The target is a PadR family transcriptional regulator from Sphingomonas: MSDAATARFKRGAAEALRQELRRGTLVLAALAVLREERNGTAVREALAAGGVDIEDGALYPMLRRLEEQGMLTSEWRLEGSRNKRFYILTELGASTYASLVDEWQRQTAGLQHLIRKVEP

The starting binder is a nanobody: QVQLQESGGGSVQAGGSLRLSCVASGSISGIFEMDWYRQAPGKQRELVAGIFRNGTTIYGDFVKGRFTISRDNAKNTVYLQMDSLKPEDTAVYYCAALVGTRSRGAKWYWGHGTQVTVSS

Modelled complex:
């Protein structure tokens, strides 16, 4: 195996690990932006503004799953000349969102402790 | 329906402190989050702080450490303690509440705002 091939493999592994880290927060980010009513395009745009890039092929199944789980509700609405589906948190979604924020804050504090534990 | 009334605004010298209050009335059992936002002339409205039903708090990046949000459930009141005030903190401060119902999605209600002026 060449040195270039080994380096390419290691870069691919690092990228995969970065994606694992990002995946753990995707639902939290979606619930956060859906505290305001948004259609699917507006959800993608709000996520992107926060540094979360997601393709339509993953976005819309996630929104539908969250609705099936009772986290979101939606309705169709005419906007301009097109019928668009707008999503927003339910009561369960809002309470779940608050719980996930608390969990994320606790996990972040714990991770910061681990990162800072080694002192010179 | 939820009604929000801010108070406690006013003028203060740089380095001073103010305490804002927001009293909620109406159908308050459905409130999941109460926030403070601010808007200075010519600027976008921005999150200052929020507190969820479960007690979890969030803060805008620019005010963390100087401002503290708290709640008195007996009085249905949320407070914003503002310390080490700077002229850049001059704005109208708005209270907002995210309210859910069992049959409908969540909705934001807004107060009328209270002016904070910090002079050098």
């Amino acid at each position: 195996m060449s040195d270039a091939a080994t380096a390419r493999f290691k870069r691919g592994a690092a990228e995969a690990l970065r994606q694992e880290l990002r995946r753990g927060t995707l639902v939290l980010a979606a619930l956060a932006v859906l505290r305001e009513e948004r259609n699917g395009t507006a959800v993608r745009e709000a996520l992107a503004a926060g540094g979360v890039d997601i393709e339509d092929g993953a976005l819309y199944p996630m929104l539908r799953r969250l609705e099936e789980q009772g986290m979101l509700t939606s309705e169709w609405r005419l906007e301009g000349s097109r019928n668009k589906r707008f999503y927003i948190l339910t009561e369960l979604g809002a309470s779940t969102y608050a719980s996930l924020v608390d969990e994320w804050q606790r996990q972040t504090a714990g991770l910061q402790h681990l990162i800072r534990k080694v002192e010179p | 329906q939820v009604q929000l009334q801010e108070s406690g605004g006013g003028s203060v010298q740089a380095g001073g402190s103010l305490r804002l209050s927001c009293v909620a009335s109406g159908s308050i059992s459905g409130i999941f989050e109460m926030d403070w936002y601010r808007q200075a002339p010519g600027k976008q409205r921005e999150l200052v702080a929020g507190i969820f039903r479960n007690g979890t708090t969030i803060y805008g990046d620019f005010v963390k450490g100087r401002f503290t949000i708290s709640r008195d459930n007996a009085k249905n009141t949320v407070y914003l303690q503002m310390d080490s005030l700077k002229p850049e903190d001059t704005a109208v401060y708005y209270c907002a509440a995210l309210v859910g119902t069992r049959s409908r999605g969540a909705k934001w209600y807004w107060g009328h705002g209270t002016q904070v002026t910090v002079s050098s």

The site combines a helical face of the target, from Glu91 to Gln105, with Arg35 and nearby strands. The binder's CDR1 meets Arg35 and Glu91, CDR2 lies along the helix, and CDR3 reaches Arg35, Leu89 and Glu91. Numbering is sequential along each chain, and all mutations are in the binder. Structures and binding changes alike come from computed predictions, not measurements.

## Variant 1: Ile58Tyr/Arg102Ile

The Ile58Tyr/Arg102Ile variant probably binds far worse than the starting design, our first baseline. Originally, Ile58 grazes target Val101 and Gln105, while Arg102 rests against target Glu91 and hydrogen-bonds to it through the backbone. The variant has no reliable docked structure, and neither mutation can be singled out.

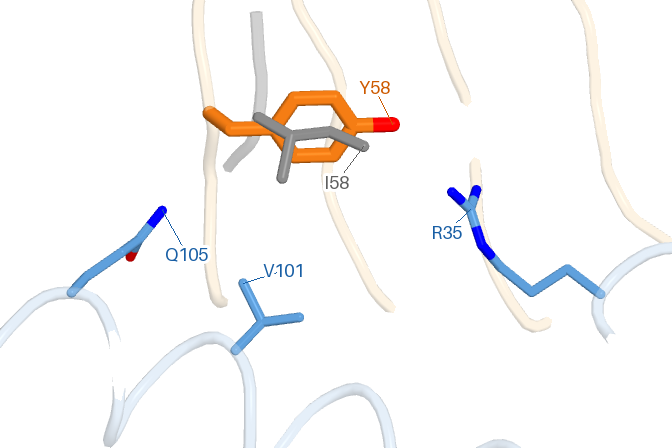
Ile58Tyr near target Arg35, Val101 and Gln105, with the old side chain gray, the new one orange and target residues blue. In every panel, a dashed line is a polar contact in that particular model; the description keeps to bonds found in a majority of the models.

## Variant 2: Glu33Asp/Thr56Glu

Glu33Asp/Thr56Glu seems to hurt predicted binding badly, leaving the placement uncertain. Glu33 normally forms a salt bridge with target Arg35, and Thr56 lies against target Asp102. The shorter aspartate may fall short of the arginine, and the new glutamate may repel Asp102.

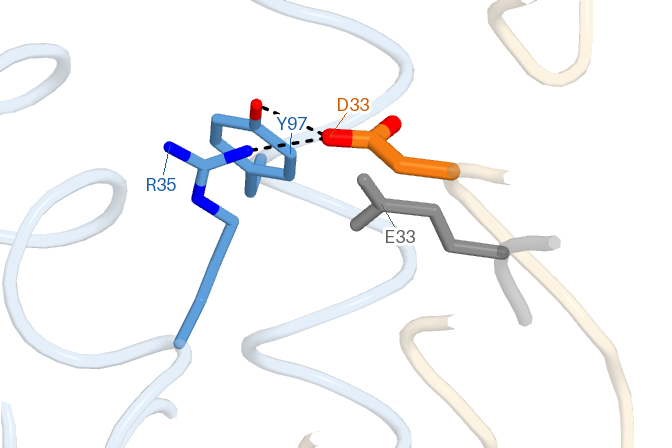
Glu33Asp with target Arg35 and Tyr97.

## Variant 3: Asp35Gln

For Asp35Gln, the computed verdict is a large loss. Both side chains only brush target Arg35, so contacts do not explain it. Removing a negative charge near that arginine may contribute.

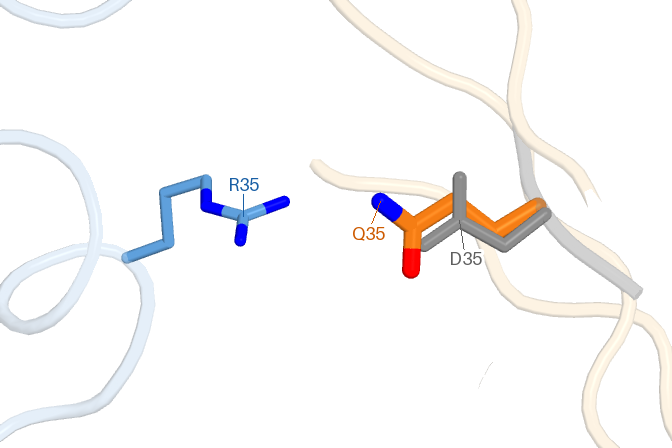
Binder Asp35Gln beside target Arg35.

## Variant 4: Gly105Arg

Gly105Arg leaves predicted binding about the same, and the baseline stands. The glycine skims target Thr73, Ile88 and Leu89. Arginine packs against Thr73 and Ile88 and forms salt bridges with target Glu37 and Glu75, but approaches target Arg77, whose like charge may offset those gains.

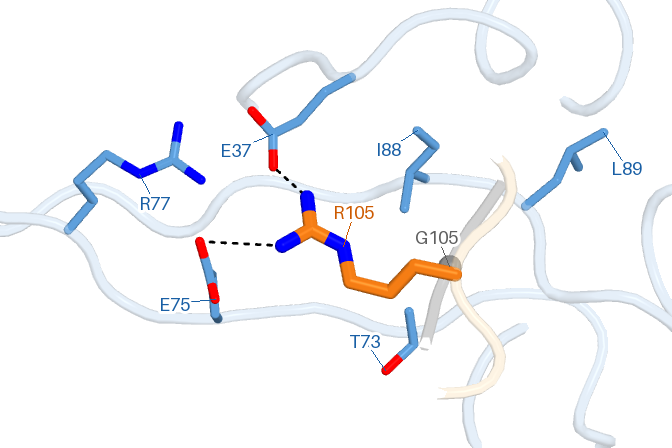
Gly105Arg among target Glu37, Thr73, Glu75, Arg77 and Ile88.

## Variant 5: Asn54Leu/Gly100Ala

Predicted affinity for Asn54Leu/Gly100Ala falls sharply. Asn54 only lightly meets target Ala98, Ser99 and Asp102, as Gly100 does target Glu91, yet the variant finds no dependable binding position. These faint contacts do not reveal the cause.

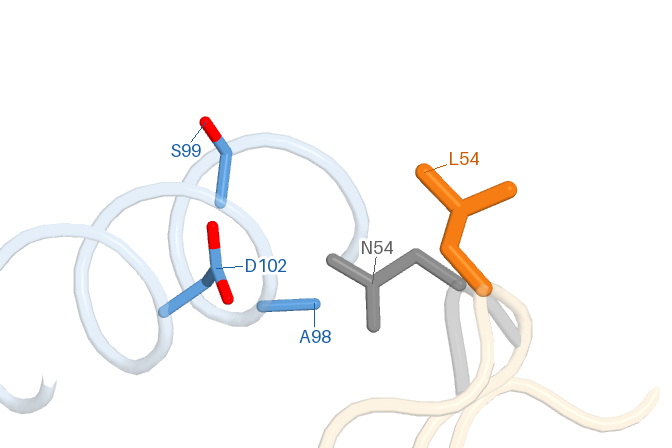
Asn54Leu facing target Ala98, Ser99 and Asp102.

## Variant 6: Thr56Tyr

For modelled binding, Thr56Tyr is very harmful. Threonine sits against target Asp102, whereas the tyrosine variant cannot be placed with confidence. There may be too little room against the helix for an aromatic ring.

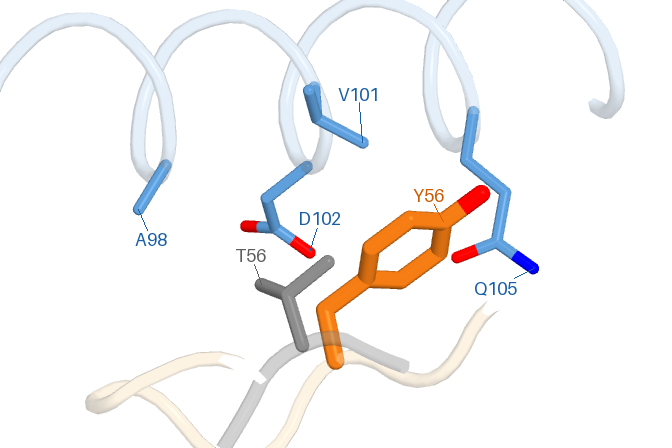
Thr56Tyr near target Val101, Asp102 and Gln105.

## Variant 7: Phe32Tyr/Asn54Ile

The Phe32Tyr/Asn54Ile variant is predicted to bind worse. Tyr32 retains the phenylalanine's packing against target Glu91 and Ala94 and adds a hydrogen bond to Glu91. Ile54 exchanges asparagine's light contacts for packing against target Ala98, and binder Thr56 gains a hydrogen bond to target Asp102. The added contacts leave the decline unexplained.

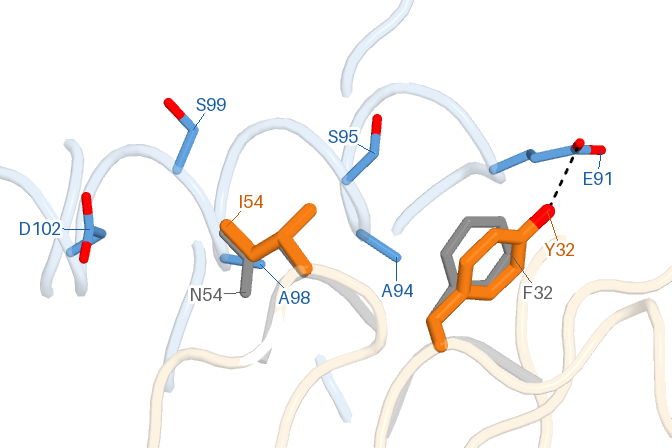
Phe32Tyr/Asn54Ile along the target helix, including Glu91, Ala94 and Ala98.

## Variant 8: Glu33Trp/Phe52Leu

Glu33Trp/Phe52Leu appears to damage predicted binding severely, and no convincing complex emerges. It removes both the charge that pairs with target Arg35 and the ring that covers target Tyr97, Ala98 and Val101. Either loss could be responsible.

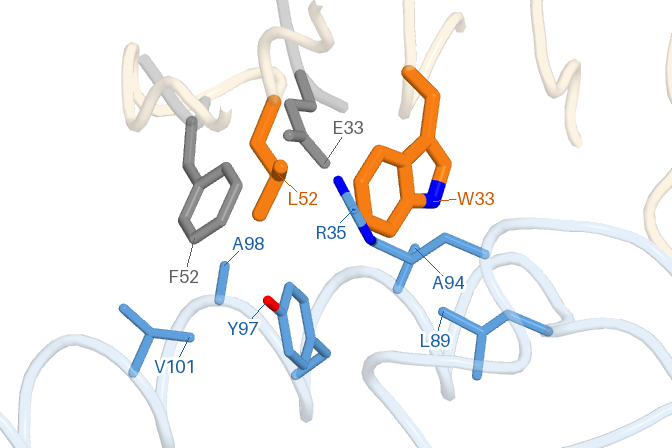
Glu33Trp/Phe52Leu with target Arg35, Tyr97, Ala98 and Val101.

## Variant 9: Glu33Asp/Thr57Tyr

The computed verdict on Glu33Asp/Thr57Tyr is a heavy loss, with no trustworthy placement. Thr57 bonds to target Gln105 through its backbone, which tyrosine could in principle also do. Suspicion falls on shortening the salt-bridge partner of target Arg35, although Glu33 is never mutated alone.

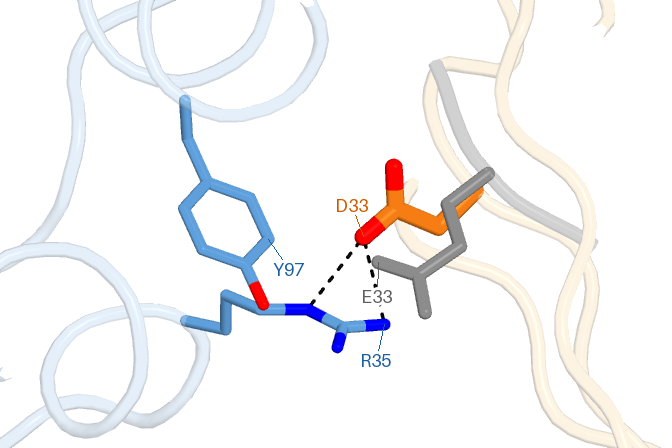
Glu33Asp beside target Arg35 and Tyr97.

## Variant 10: Asn54Tyr

Asn54Tyr improves predicted binding and becomes the baseline. Where asparagine barely reaches the helix, tyrosine lies across target Ala98, Ser99 and Asp102 and hydrogen-bonds to target Ser95. A broad ring with a polar tip seems to suit this partly polar surface.

Other binder residues adjust. Ser29 gains a hydrogen bond to target Glu91, and Thr56 trades packing against target Asp102 for hydrogen bonds to it and Gln105. Phe52 loses its packing with target Ala98, and Thr57 its backbone bond to target Gln105.

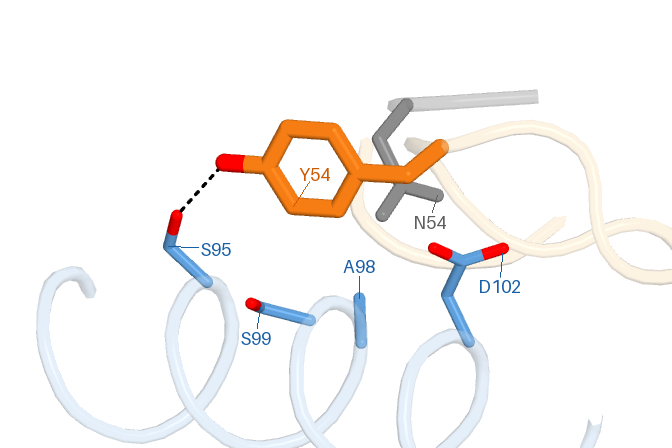
Asn54Tyr with target Ser95, Ala98, Ser99 and Asp102.

## Variant 11: Gly100Trp

Predicted affinity for Gly100Trp drops steeply, and its docking is uncertain. The glycine makes only glancing contact with target Glu91. Since the variant carrying alanine here also fares poorly, the loop may need glycine's flexibility or lack of a side chain.

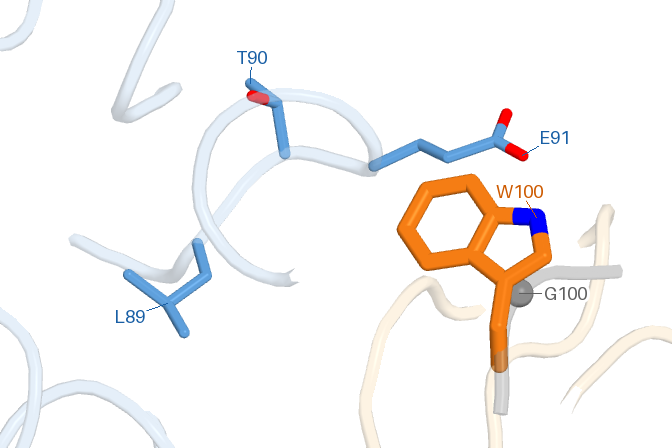
Gly100Trp near target Leu89, Thr90 and Glu91.

## Variant 12: Phe32Tyr/Ile58Lys

For modelled binding, Phe32Tyr/Ile58Lys is beneficial, and both mutations enter the baseline. Tyr32 preserves packing against target Glu91, Ala94 and Ser95 and adds a hydrogen bond to Glu91, while binder Thr101 loses its backbone bond to that glutamate. Lys58 replaces an isoleucine with no steady contact and brings a like charge near target Arg35. Tyrosine looks the likelier contributor, but it also appears in the weaker variant 7 and is never tested alone.

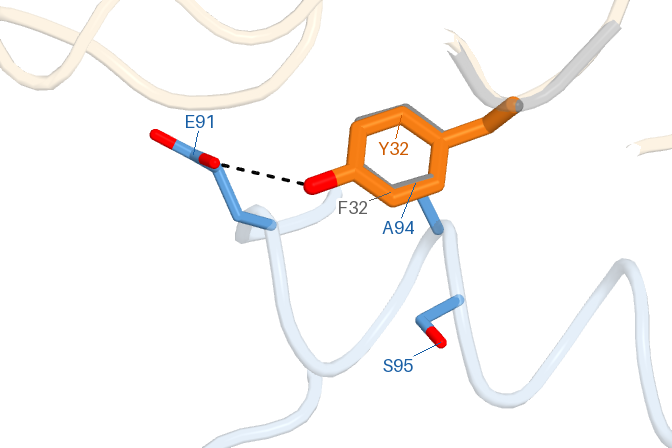
Phe32Tyr with target Glu91, Ala94 and Ser95.

## Variant 13: Tyr54Asn

The Tyr54Asn variant is expected to bind far worse. Asparagine gives up the hydrogen bond to target Ser95 and only grazes target Ala98, Ser99 and Asp102. Binder Phe52, Thr56 and Thr57 recover their original contacts, but Thr56 loses packing against target Val101 and Gln105, and binder Trp108 loses its bond to the backbone of target Arg35. The reversal supports tyrosine's value in a second background.

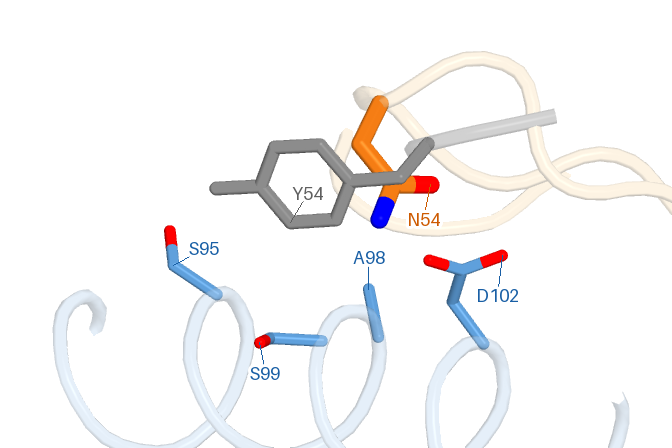
Tyr54Asn with target Ser95, Ala98, Ser99 and Asp102.

## Variant 14: Tyr32Val/Thr56Ser

Tyr32Val/Thr56Ser seems to weaken predicted binding greatly. Val32 keeps only the packing against target Ala94, losing Glu91 and Ser95. Ser56 still hydrogen-bonds to target Asp102 and Gln105 but, lacking threonine's methyl, no longer packs against Val101 and Gln105. Binder Arg53 gains a bond to target Ser95, while binder Ser29 and Arg102 lose theirs to target Glu91. Both smaller side chains cover less of the helix, a plausible cause.

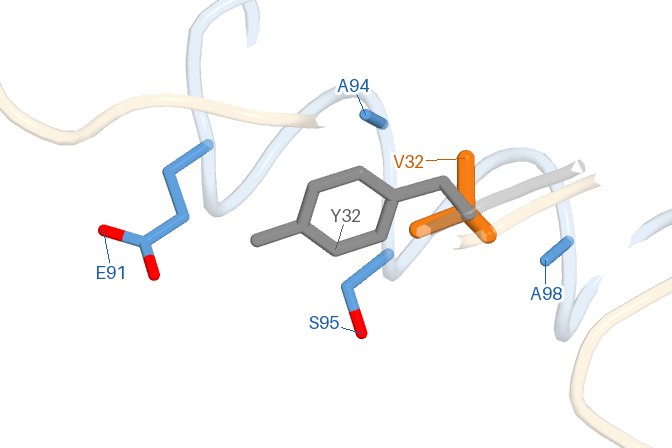
Tyr32Val with target Glu91, Ala94 and Ser95.

## Variant 15: Arg104Thr/Ala106Ser

For Arg104Thr/Ala106Ser, the computed verdict is a large loss. Thr104 merely brushes target Ile88, giving up arginine's salt bridge with target Glu75 along with its proximity to target Arg77. Ser106 keeps the backbone pairing with target Leu89 and adds a bond to the backbone of target Thr90. Binder Tyr32 and Arg102 lose their bonds to target Glu91. The lost polar links may outweigh the new one.

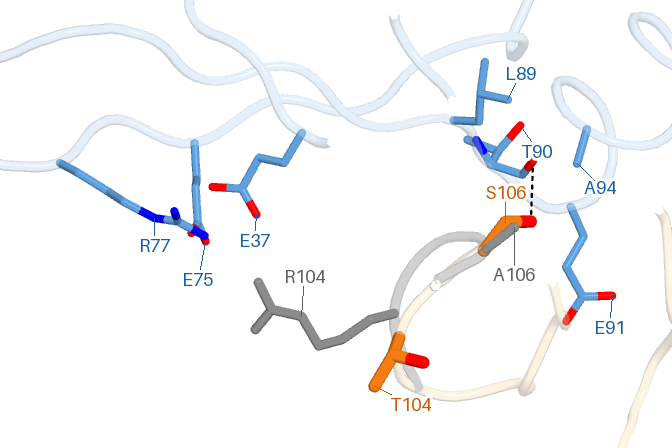
Arg104Thr/Ala106Ser near target Glu75, Arg77, Leu89 and Thr90.

## Variant 16: Leu98Trp/Ala106Tyr

Leu98Trp/Ala106Tyr strongly impairs predicted binding, leaving no reliable complex. In the baseline, Leu98 rests against target Arg35 and Ala106 pairs backbone to backbone with target Leu89. Either large ring could crowd these close contacts.

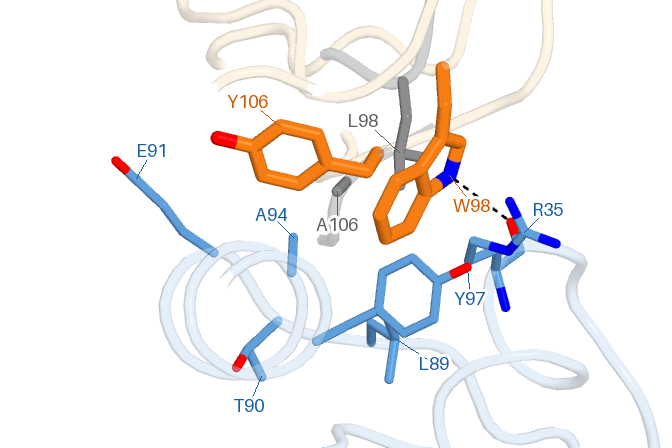
Leu98Trp/Ala106Tyr near target Arg35, Leu89 and Tyr97.

## Variant 17: Arg102Gly/Gly105Ala

Predicted affinity for Arg102Gly/Gly105Ala goes up, and both mutations are kept. Gly102 maintains the backbone bond to target Glu91, which needs no arginine side chain. Ala105 extends glycine's light contact with target Leu89 and Thr90 to Thr73 and Ile88. Binder Thr101 regains its backbone bond to target Glu91 as binder Tyr32 loses its hydrogen bond there, and binder Arg104 is no longer close to target Arg77. The loop may settle better, though the mutations' contributions cannot be separated.

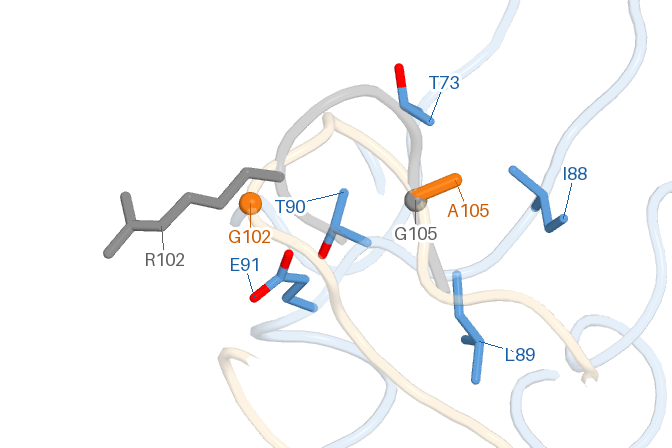
Arg102Gly/Gly105Ala with target Thr73, Ile88, Leu89, Thr90 and Glu91.

## The resulting design

The best design carries Phe32Tyr/Asn54Tyr/Ile58Lys/Arg102Gly/Gly105Ala and is predicted to bind far better than the start, with a confidently modelled interface: QVQLQESGGGSVQAGGSLRLSCVASGSISGIYEMDWYRQAPGKQRELVAGIFRYGTTKYGDFVKGRFTISRDNAKNTVYLQMDSLKPEDTAVYYCAALVGTGSRAAKWYWGHGTQVTVSS

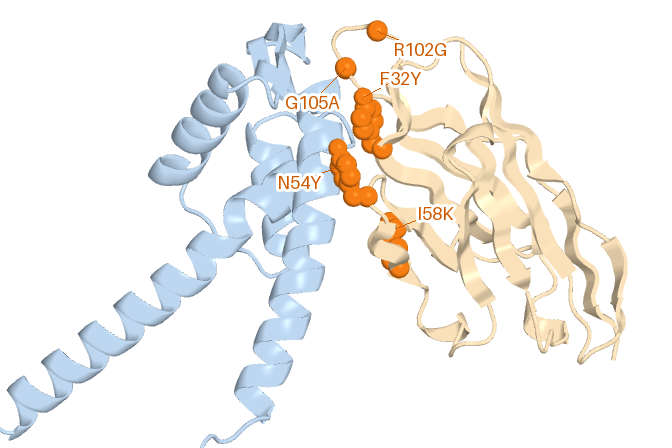
The final complex, with the target pale blue, the binder pale orange and side chains that differ from the start as orange spheres.

Along the target helix, the predictions favor aromatic rings at binder positions 32, 52 and 54. Tyr54, which combines packing with a bond to target Ser95, has the clearest support. Position 56 appears to suit threonine, compact and able both to pack and to hydrogen-bond.

Around target Arg35, they favor keeping the binder's acidic Glu33 and Asp35, with Leu98 and Trp108 for packing. In CDR3, target Glu91 takes backbone bonds from binder Thr101 and Gly102, target Leu89 pairs with binder Ala106, and target Glu75 forms a salt bridge with binder Arg104.

The predictions argue against bulky rings at binder positions 56 and 100 and against neutralizing binder Asp35. Less certainly, since the evidence comes from paired mutations, they discourage shortening binder residues 32, 33 or 104 and enlarging 98 or 106.